Q: What surface of the target does the binder cover?

A: A patch of loops and strands on mouse B box and SPRY domain-containing protein (Bspry). All structures and binding outcomes here are computed, not measured.

Q: The target sequence is: SPLLTQLWAASVLGSLSGVEEVLIDERTVSPLLHLSEDRRTLTFIAKKSKVCSDEPERFDHWPNALAATAFQTGLHAWIVNVKHSCAYKVGVASDQLPRKGSGNDCRLGHNAFSWVFSRYDQEFCFSHNGYHEPLPLLRCPAQLGMLLDLQAGELVFYEPASGTVLHIHRASFPQVLFPVFAVADQLISIVRGPLAT

The starting nanobody is: EVQLVESGGGVVQPGGSLRLSCAASGFTFSSYAMYWYRQAAGIERELIASIYSGGSTNYVDSVKGRFTISRDNSENTMYLQMNSLRAEDTGLYYCASRDIYEGWTLPEYFDYWGQGTLVTVSS

Numbering is sequential along each chain. Is the variant with CDR3 edits E102Y, W104V and Y109S a stronger or weaker binder than the start?

A: Neither: the predictions are equally poor. Both lack a reliable placement, so contacts explain nothing. The start remains the running best.

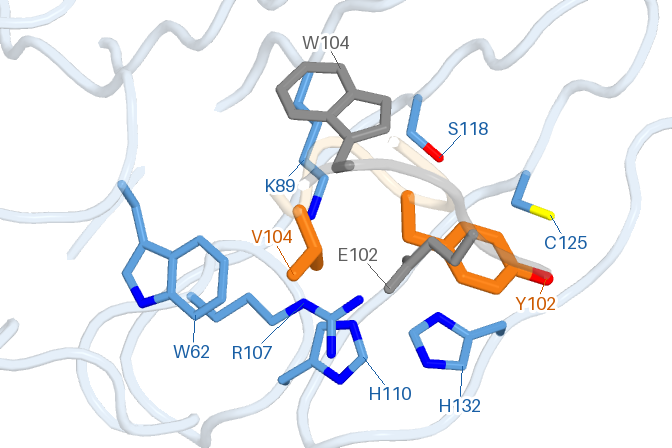
W104V and E102Y, old side chains gray and new orange, with target W62, K89 and R107 among the residues in blue. In every panel, a dashed line is a polar contact in that particular model; the text follows the consensus of the predictions, so the two can differ.

Q: With P107D, E108Y and Y109S in CDR3, does the binder become less sticky?

A: No, it is predicted to be far stickier and becomes the running best. It now docks convincingly, with Y108 against target L32. D107 and S109 make no lasting contact, though removing proline may free the loop.

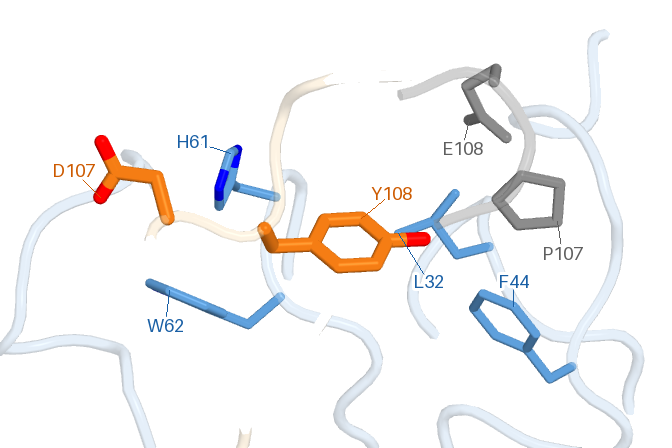
E108Y and P107D with target L32, F44, H61 and W62.

Q: CDR2's S53 grazes target D121. In CDR3, R98 rests on target F44 and hydrogen-bonds to the A46 backbone, while Y101 brushes target Y120. How is binding affected by S53Y, R98M and Y101Q?

A: Probably negatively, by prediction, so the edits are dropped. The binder shifts, and the new residues only skim the target: Y53 at Y120 and D121, M98 at A184, Q101 at R107. Losing arginine's contacts may contribute.

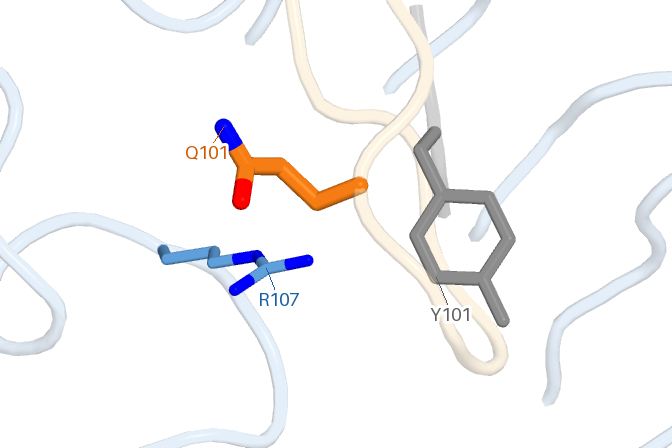
Y101Q with target R107.

Q: In CDR3, L106 grazes target R107, while D107 and S109 lack steady partners. Is the L106T, D107P, S109D variant worse at binding?

A: Yes, it is predicted to be far worse, with no dependable placement. Every design with P107 shares that problem, suggesting proline constrains the loop unfavorably.

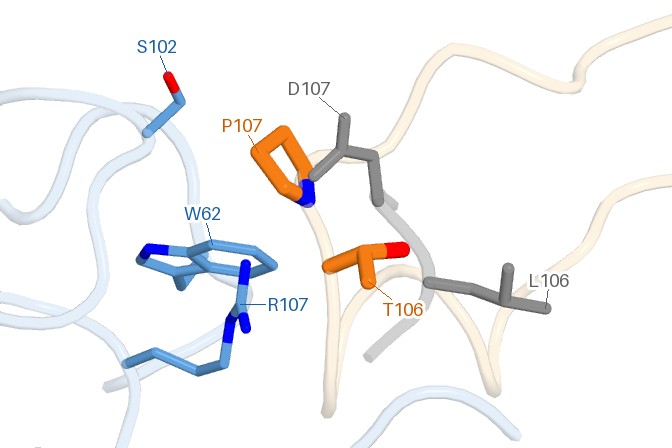
L106T and D107P with target W62, S102 and R107.

Q: In CDR2, S56 hydrogen-bonds to target D121 and Q122, and N58 to target H84 and D185. Y108 meets target L32. Is the S56Q, N58Y, Y108S variant stronger or weaker?

A: Neither: it is modelled about on par and is not kept. The binder shifts, setting Q56 against target C86 and Y58 against target F44, D185 and Q186, while S108 has no steady partner. A new salt bridge from binder E46 to target K47 may help offset the lost bonds.

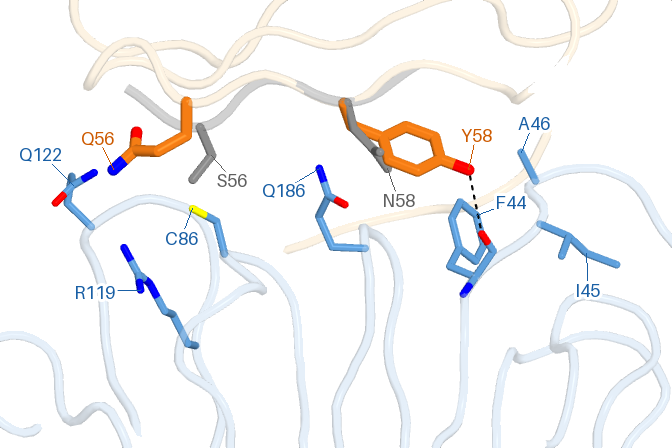
N58Y and S56Q with target F44, C86, Q122 and Q186.

Q: CDR3's T105 brushes target R107. With T105S, D107E and S109D, does the binder become less sticky?

A: No, predicted stickiness is about equal, and the running best stands. None of the new residues steadily engages the target, which may explain the tolerance.

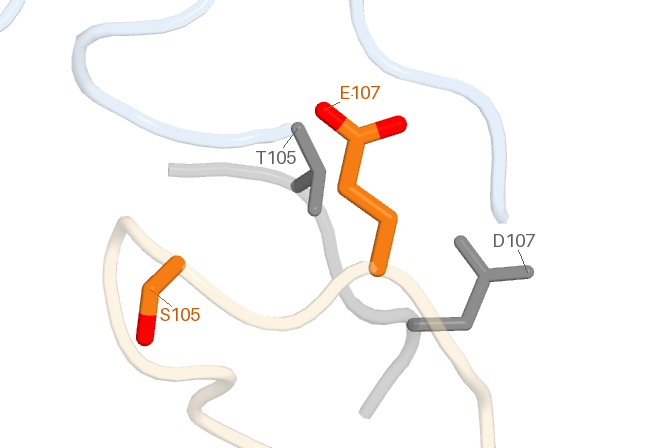
T105S and D107E, with no target residue near enough to draw.

Q: L106 still grazes target R107. How is binding affected by L106Y, D107E and S109D?

A: The predicted effect is probably negative. Y106 lies against target Y120 and E107 skims target R107, but framework L47 loses its backbone hydrogen bond to target Q186, and binder W113 leaves target A46. The larger ring may unseat the framework.

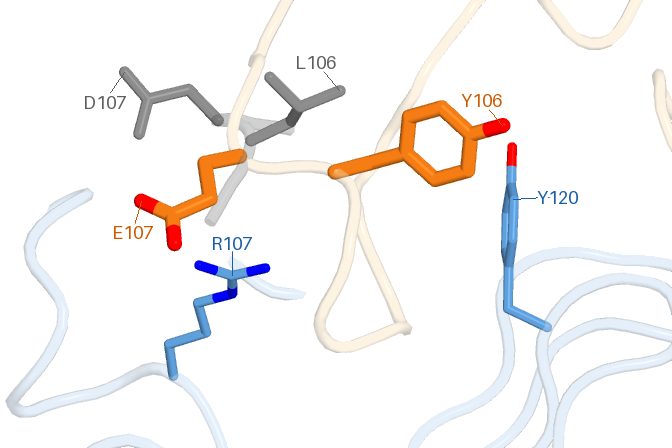
L106Y and D107E with target R107 and Y120.

Q: R98 still contacts target F44 and A46. Is the R98Y, L106T, D107E, S109D variant worse at binding than the running best?

A: No, it is predicted to be better, and all four edits carry forward. T106 nestles against target L32 and H61, hydrogen-bonding to the latter. E107 also meets target H61, and Y98 grazes target F44. Threonine's hydroxyl may help, but no edit is isolated.

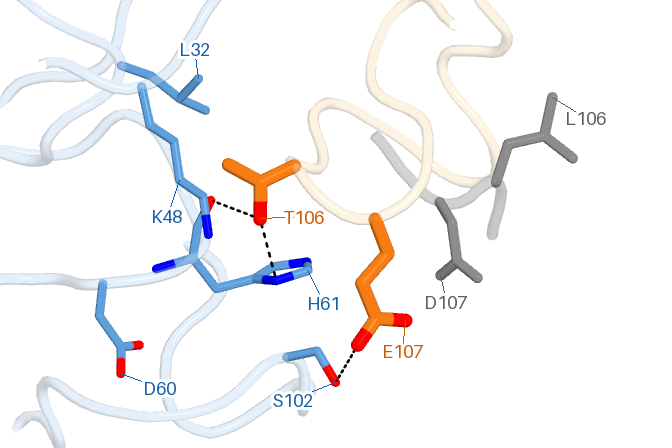
L106T and D107E with target L32, D60 and H61.

Q: Beside Y98 and its light touch on target F44, binder D99 has no steady partner. Is the Y98R, D99S variant stronger or weaker?

A: Weaker, in the prediction. R98 bonds to the target's A46 backbone, but binder L47 loses its bond to target Q186, possibly a poor trade.

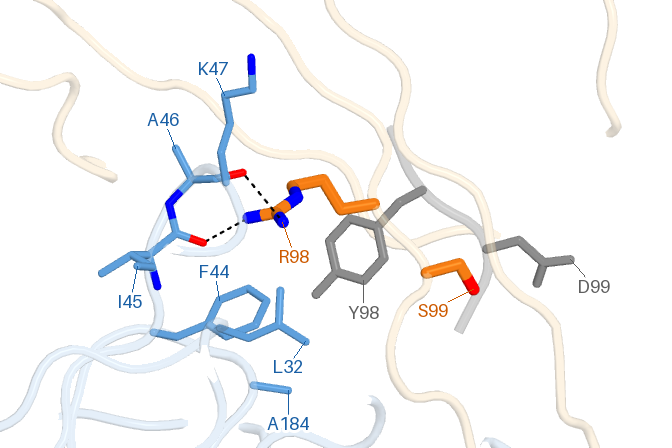
Y98R and D99S with target F44, A46 and A184.

Q: In CDR3, Y101 skims target R107, and E102 forms a salt bridge with it. With Y98R, Y101D and E102S, does the binder become less sticky?

A: Yes, far less sticky as modelled. R98 lies against target F44, but D101 and S102 only brush target R107. The lost salt bridge plausibly matters, and binder L47 again loses its bond.

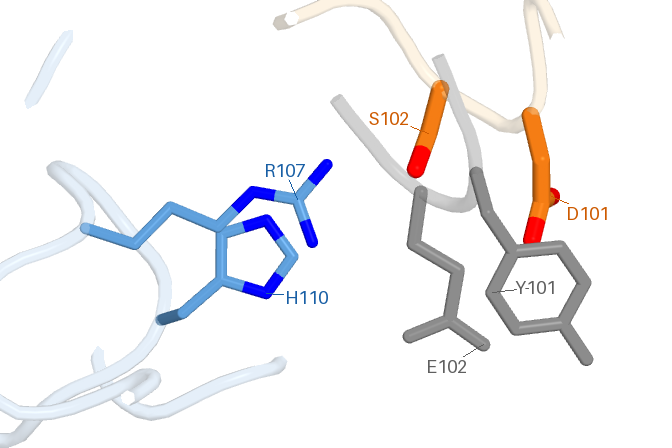
Y101D and E102S with target R107 and H110.

Q: How is binding affected by Y98R with E102R, which reverses the charge facing target R107?

A: Very negatively, the prediction says. R102 pairs with target E123 instead, and binder L47's bond disappears. The target's R107 likely favors an acidic partner.

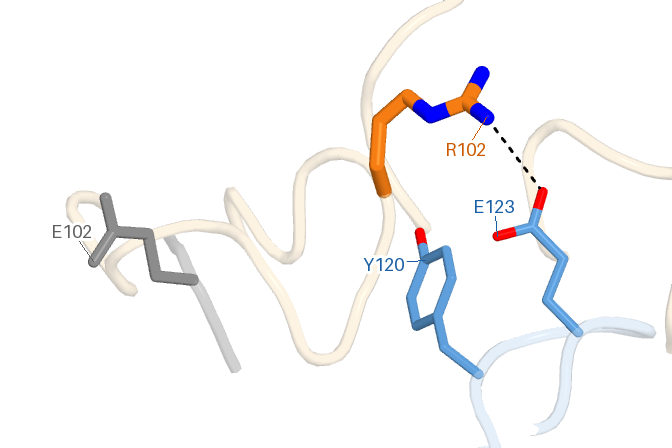
E102R with target Y120 and E123.

Q: Binder T105 now rests on target W62. Is the Y98R, T105D variant worse at binding?

A: Yes, it is computed to be worse. Yet D105 forms salt bridges with target K89 and R107, and R98 contacts target F44 and A184. The contacts do not explain this result.

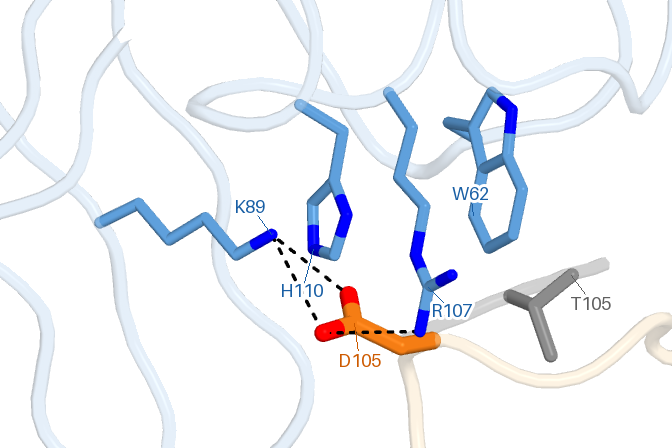
T105D with target W62, K89 and R107.

Q: CDR3's I100 leans on target Y120. Is the Y98R, I100M variant stronger or weaker?

A: Far weaker, by prediction. M100 keeps that contact and R98 bonds to target A46, while binder L47's bond is lost. That hardly explains so large a drop. Every variant restoring R98 falls behind, which implicates it without isolating it.

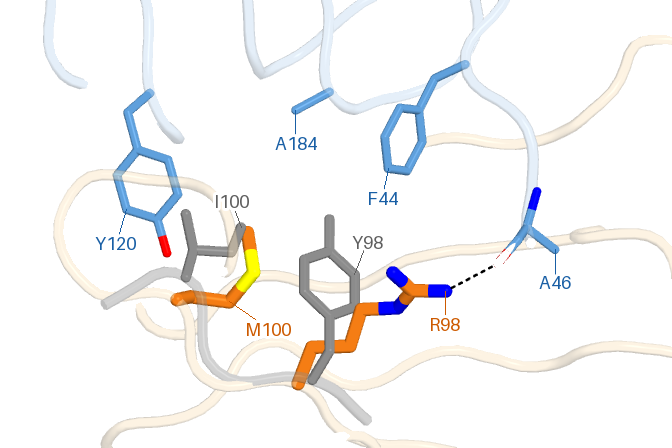
I100M and Y98R with target F44, A46 and Y120.

Q: T106 sits against target L32 and hydrogen-bonds to target H61. With T106H, does the binder become less sticky?

A: No, it is predicted to be stickier and becomes the running best. H106 merely grazes target R107, but binder Y101 now settles on target L32 and F44 and bonds to the A46 backbone. The benefit seems indirect, through a rearranged loop.

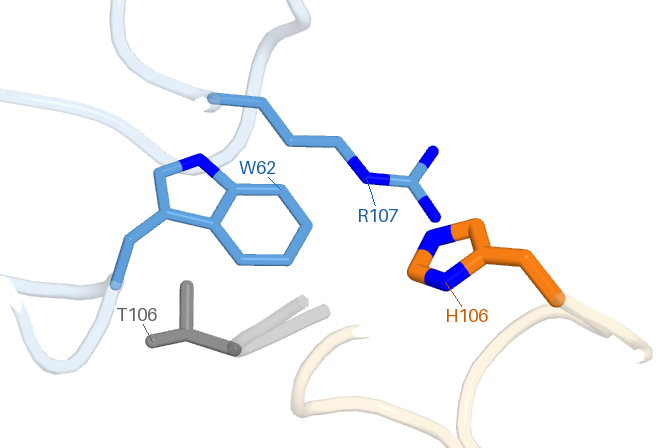
T106H with target W62 and R107.

Q: Which design is best overall?

A: The one carrying R98Y, T106H in place of the earlier threonine (L106H overall), P107E, E108Y and Y109D, predicted to bind far better than the start: EVQLVESGGGVVQPGGSLRLSCAASGFTFSSYAMYWYRQAAGIERELIASIYSGGSTNYVDSVKGRFTISRDNSENTMYLQMNSLRAEDTGLYYCASYDIYEGWTHEYDFDYWGQGTLVTVSS

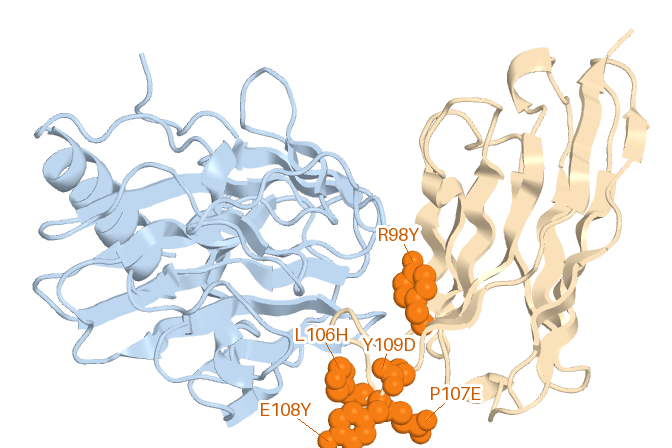
The final complex, target pale blue and binder pale orange, with side chains that differ from the start as orange spheres.

Q: What does this target want from a binder?

A: The predictions favor a polar CDR2, with S50, Y52 and N58 hydrogen-bonding to target D185, and G54 and S56 to target D121. Framework Y37 and L47 add support at target A46 and Q186, respectively.

In CDR3, they favor aromatic rings over the target's hydrophobic side chains: Y98 on target F44, Y101 on target L32 and F44, and W104 on target Y120. Acidic E102 complements target K89 and R107, and histidine outperforms threonine at binder position 106.

They argue against proline at binder position 107, restoring arginine at 98 and removing the acid at 102, though each warning rests on combined edits.